Biochemist: The target is a response regulator from Erythrobacter sp.

Target sequence: MVAKLLKGCHILIVEDDFYQAQDIRDTLQQAGVEIVGCRATVPDLDEILERSKIDIALLDINLGDTQSFDFARALDAKGIPCVFLTGYDVTVVPNDLNYAKFISKPAEASAVITALHQVHSEAPKASGGGGQQVKS

Starting minibinder: MIKRIYISPYAKLEIDEEKGSAYLYRKKSEDDPWEPYYEIAATEERIERLLEYLRERDPEEPKYYEENQ

Structural biologist: Every structure and outcome here is a computer prediction, not a measurement.

Biochemist: What do the binder substitutions E35Q, Y38F, Y53L and E56A do?

Structural biologist: E35 salt-bridges target R25, Y38 hydrogen-bonds to target E15's backbone, Y53 rests against target F18 and Y19, and E56 has no stable partner. The design ranks worse. F38 and L53 preserve the packing, but the salt bridge and E15 bond disappear, and either loss could matter.

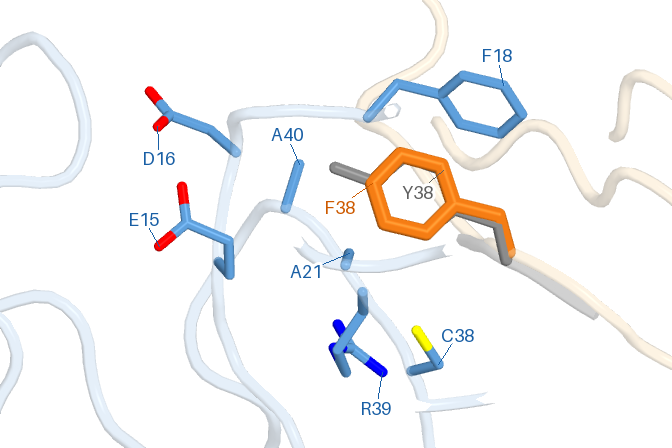
Y38F near target E15, F18 and A21, with the old side chain gray, the new orange and target residues blue. Throughout, dashed lines are the polar contacts of just the one model drawn; some don't hold up in repeat predictions, and the text doesn't count them.

Biochemist: And E52S, Y53K and K63F?

Structural biologist: Only Y53 touches the target, at F18 and Y19. This design outperforms the start in silico and becomes the parent sequence. K53 keeps both contacts, while binder R57 gains contact with target Y19 and a hydrogen bond to Q22, which may help. Binder E35 loses its salt bridge, so that seems dispensable.

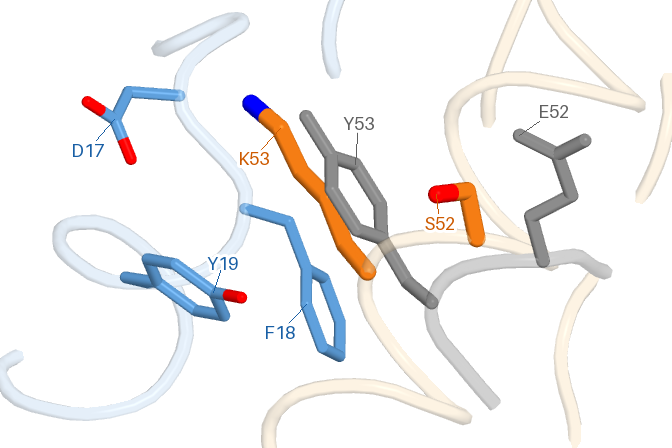
Y53K and E52S with target D17, F18 and Y19.

Biochemist: What about E39V, L54V and E56R?

Structural biologist: E39 pairs backbones with target C38 and A40 and salt-bridges R39. L54 contacts target F18, and E56 now hydrogen-bonds to target Y19. The design ranks far worse, with no reliable binding geometry. Losing the charge pair or shortening the leucine could be responsible.

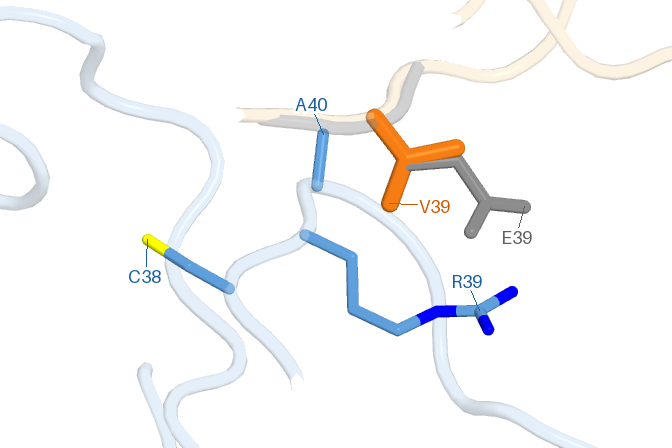
E39V beside target C38, R39 and A40.

Biochemist: How do R26Y, Y38N, A41S and E56I fare?

Structural biologist: Y38 nestles among target F18, A21, C38, R39 and A40. R26 and A41 graze the target, and E56 bonds to its Y19. The design underperforms badly in silico and cannot be placed reliably. Asparagine is probably too small to fill the tyrosine's site.

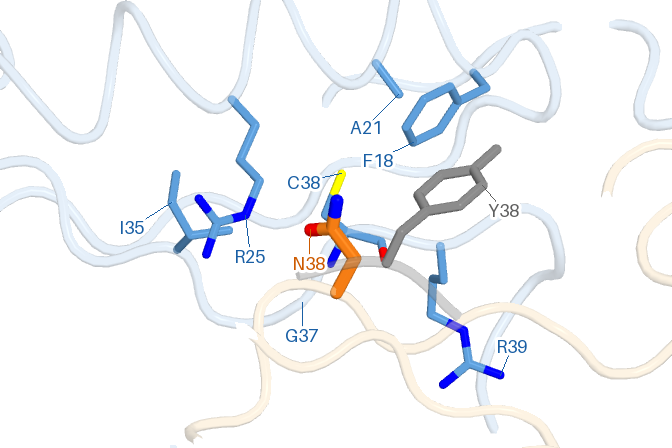
Y38N among target F18, A21, C38 and R39.

Biochemist: What happens with Y37H, R49E and E56S?

Structural biologist: Y37 lies against target F18, Q22, R25 and D26, hydrogen-bonding to Q22 and D26. R49 brushes target D16, and E56 bonds to target Y19. This ranks worse than the parent sequence. H37 engages only target R25, and the Y19 bond goes, as does binder R57's bond to Q22. That thinner network is a plausible cause.

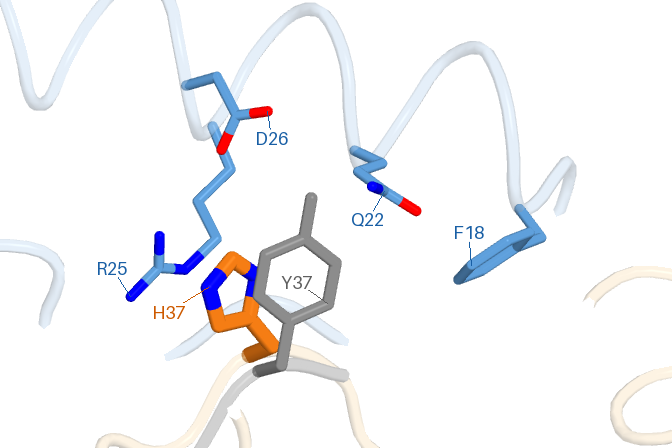
Y37H with target F18, Q22, R25 and D26.

Biochemist: And L24R, Y38R and E39Q?

Structural biologist: L24 and Y38 both cover target F18, while E39 pairs with target R39. The ranking is far worse, and no dependable complex emerges. Crowding two positive charges around a phenyl ring is probably costly.

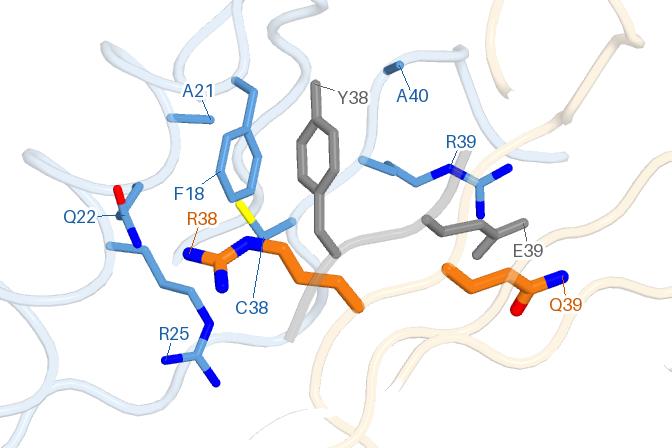
Y38R and E39Q near target F18, C38 and R39.

Biochemist: Suppose L24R and E39Q come with Y38Q instead?

Structural biologist: The same contacts with target F18 and R39 are at stake. Again the design ranks far worse than the parent sequence, without a trustworthy placement. Arginine at binder position 38 therefore seems not to be the only problem.

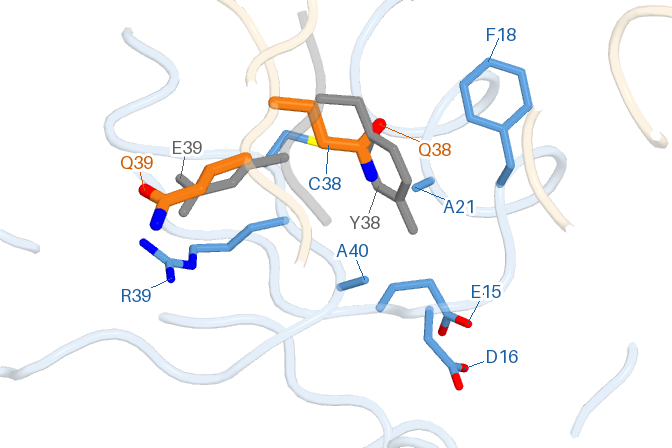
Y38Q and E39Q near target E15, F18 and R39.

Biochemist: What of L24R, E35Y, Y38F and E39D?

Structural biologist: E35 only skims target Q29, while the others engage target F18 or R39. The design underperforms heavily in silico, its docking uncertain. Retaining a ring and an acid is insufficient, which casts suspicion on the recurring L24R without isolating it.

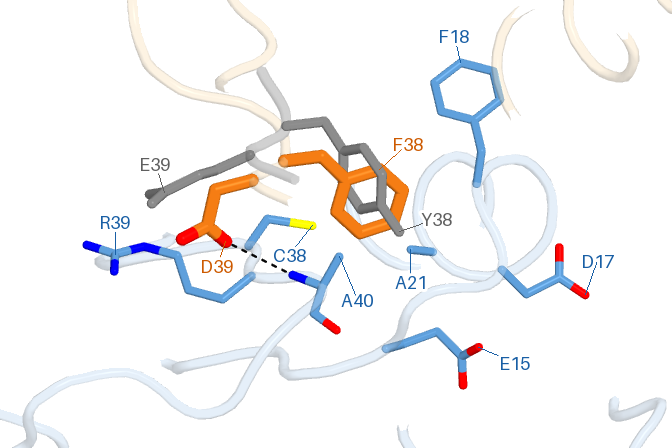
Y38F and E39D beside target E15, F18 and R39.

Biochemist: How about R26K, Y38H and R57Y?

Structural biologist: R26 grazes target Q22, Y38 sits beside target F18, and R57 contacts target Y19, Q22 and D23. This ranks far worse, leaving no credible pose. Histidine may reproduce neither tyrosine's packing nor its reach to target E15.

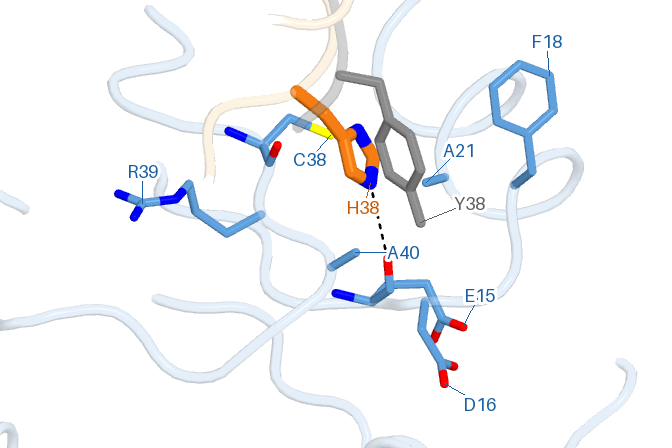
Y38H among target E15, F18 and A21.

Biochemist: And A41W, R49I and K53G?

Structural biologist: A41 and R49 lightly touch target T41 and D16, respectively, and K53 leans on target F18 and Y19. The result ranks far worse, with its position unresolved. Glycine removes a packing side chain and may destabilize the binder's helix, while tryptophan may be too bulky.

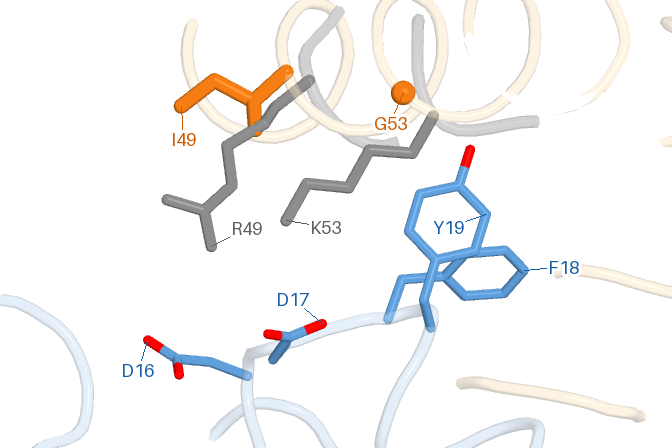
K53G and R49I with target D16, F18 and Y19.

Biochemist: What do P36V, R57L and D58Y change?

Structural biologist: P36's backbone bonds to target R25, and D58 has no lasting contact. R57 touches target Y19, hydrogen-bonds to Q22 and salt-bridges D23. The design ranks better and becomes the parent sequence. V36 retains the backbone bond, Y58 stays clear, and L57 covers both target F18 and Y19. Added nonpolar packing plausibly outweighs the lost polar contacts, including binder Y37's bond to Q22.

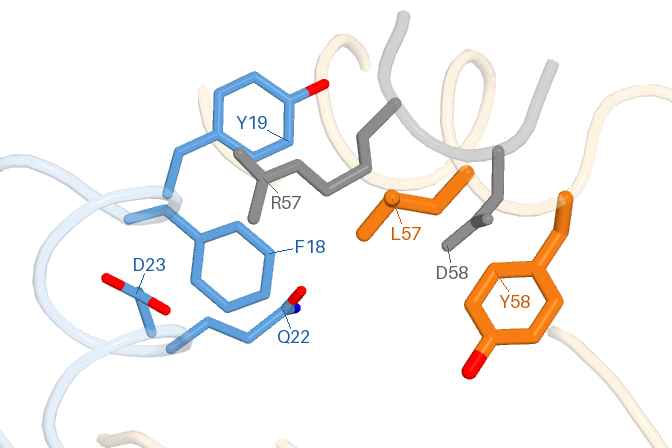
R57L and D58Y with target F18, Y19, Q22 and D23.

Biochemist: What about R26K, K27R, R46A and E61N?

Structural biologist: R26 brushes target Q22 and D26, and R46 brushes target D16, A40, T41 and L63. The other two lack steady contacts. This outperforms the parent sequence in silico, so all four substitutions carry forward. K26 hydrogen-bonds to target Q22, and A46 withdraws from the interface. Either might help.

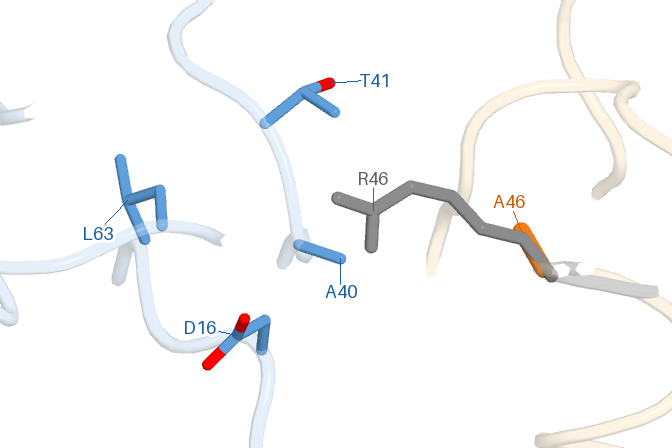
R46A near target D16, A40, T41 and L63.

Biochemist: And L24K, Y37L and L54I?

Structural biologist: All three original residues contact target F18, and Y37 again bonds to target Q22 as well as D26. The design ranks far worse, with no convincing arrangement. Leucine cannot make those side-chain hydrogen bonds, and the other substitutions may disturb the fit around F18.

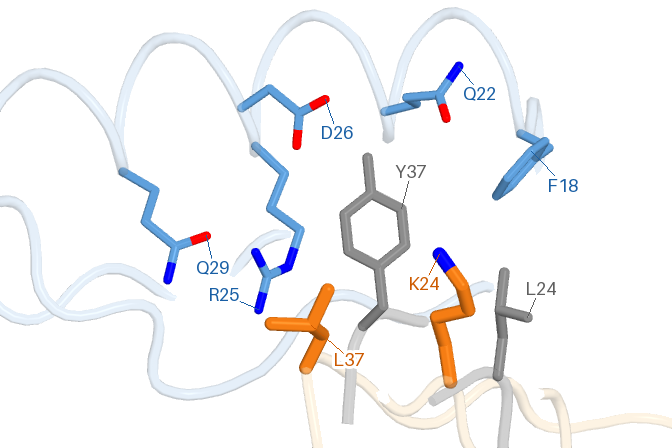
Y37L and L24K with target F18, Q22 and D26.

Biochemist: How do L24Q, K26E and E35D do?

Structural biologist: L24 touches target F18, K26 bonds to target Q22, and E35 is now unengaged. In silico the design underperforms by a wide margin, and its contacts are uncertain. Glutamine may suit F18 poorly, and glutamate could repel target D26.

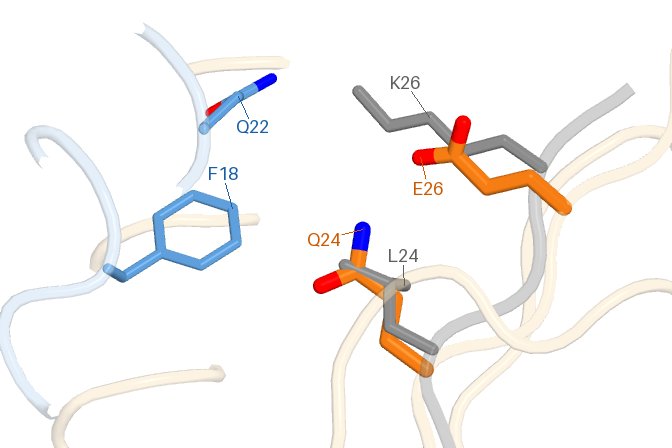
L24Q and K26E beside target F18 and Q22.

Biochemist: What follows from K26P, Y38H and L50N?

Structural biologist: K26 bonds to target Q22, while Y38 and L50 help enclose target F18. This ranks far worse and yields no reliable pose. Proline may distort the binder's strand, and both other substitutions make F18's surroundings more polar.

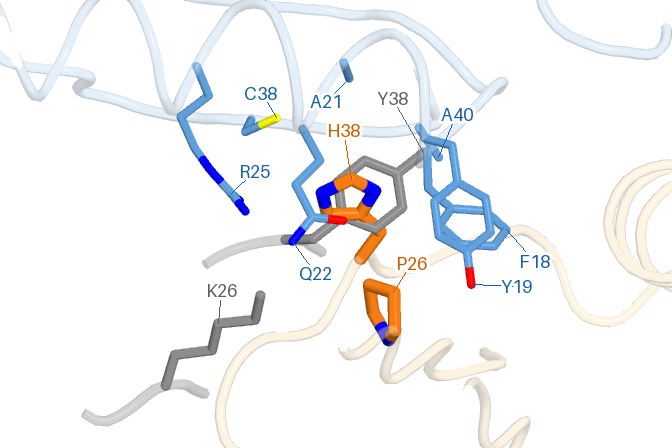
Y38H and K26P near target F18, A21 and Q22.

Biochemist: And Y37E, K53Y and L57R?

Structural biologist: Y37 spans target F18, Q22, R25 and D26, while K53 and L57 cover target F18 and Y19. The design ranks far worse. E37 salt-bridges target R25 but abandons F18 and approaches the like-charged D26. Y53 keeps its packing, whereas R57 merely grazes target Y19. Repulsion and lost packing probably outweigh the new bridge.

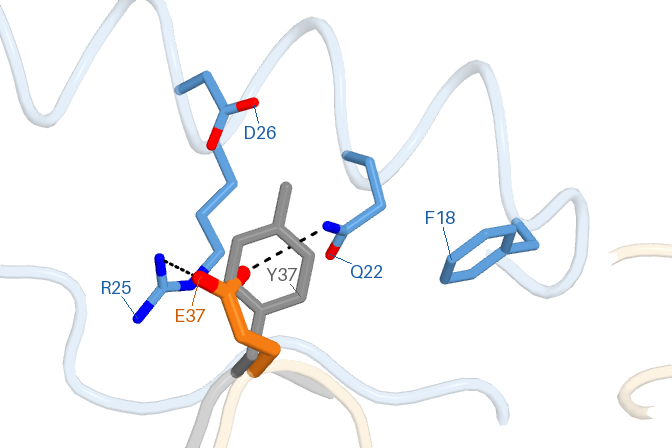
Y37E with target F18, Q22, R25 and D26.

Biochemist: Which design is best overall?

Structural biologist: The one carrying R26K, K27R, P36V, R46A, E52S, Y53K, R57L, D58Y, E61N and K63F. It ranks far better than the start, with a confidently predicted interface.

Its sequence: MIKRIYISPYAKLEIDEEKGSAYLYKRKSEDDPWEVYYEIAATEEAIERLLSKLRELYPENPFYYEENQ

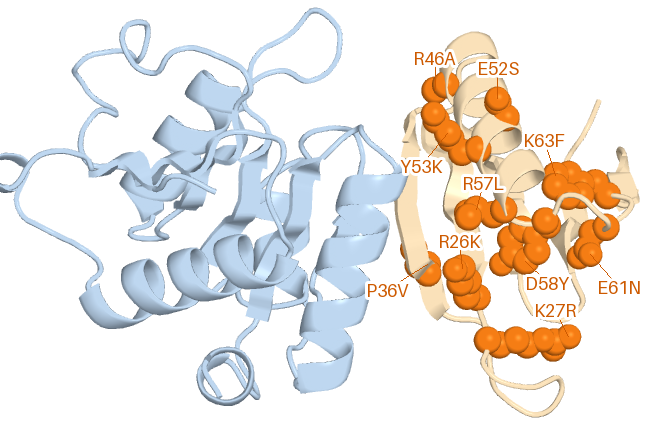
The final complex, with the target pale blue, the binder pale orange and side chains that differ from the start as orange spheres.

Biochemist: What does this target want from a binder?

Structural biologist: The predictions favor a largely nonpolar enclosure for target F18, built from binder L24, Y37, Y38, L50, L54, L57 and presumably the hydrocarbon stem of K53. Tyrosine suits binder positions 37 and 38, combining ring packing with hydrogen bonds to target Q22, D26 and E15. Binder E39 supplies strand pairing and an acid for target R39, while polar K26 and E56 bond to target Q22 and Y19.

They disfavor replacing either tyrosine, putting polar residues at binder positions 24 or 50, placing acids near target D26, and introducing proline or glycine into the contacting strand or helix. Because the substitutions come in groups, each individual preference remains an inference.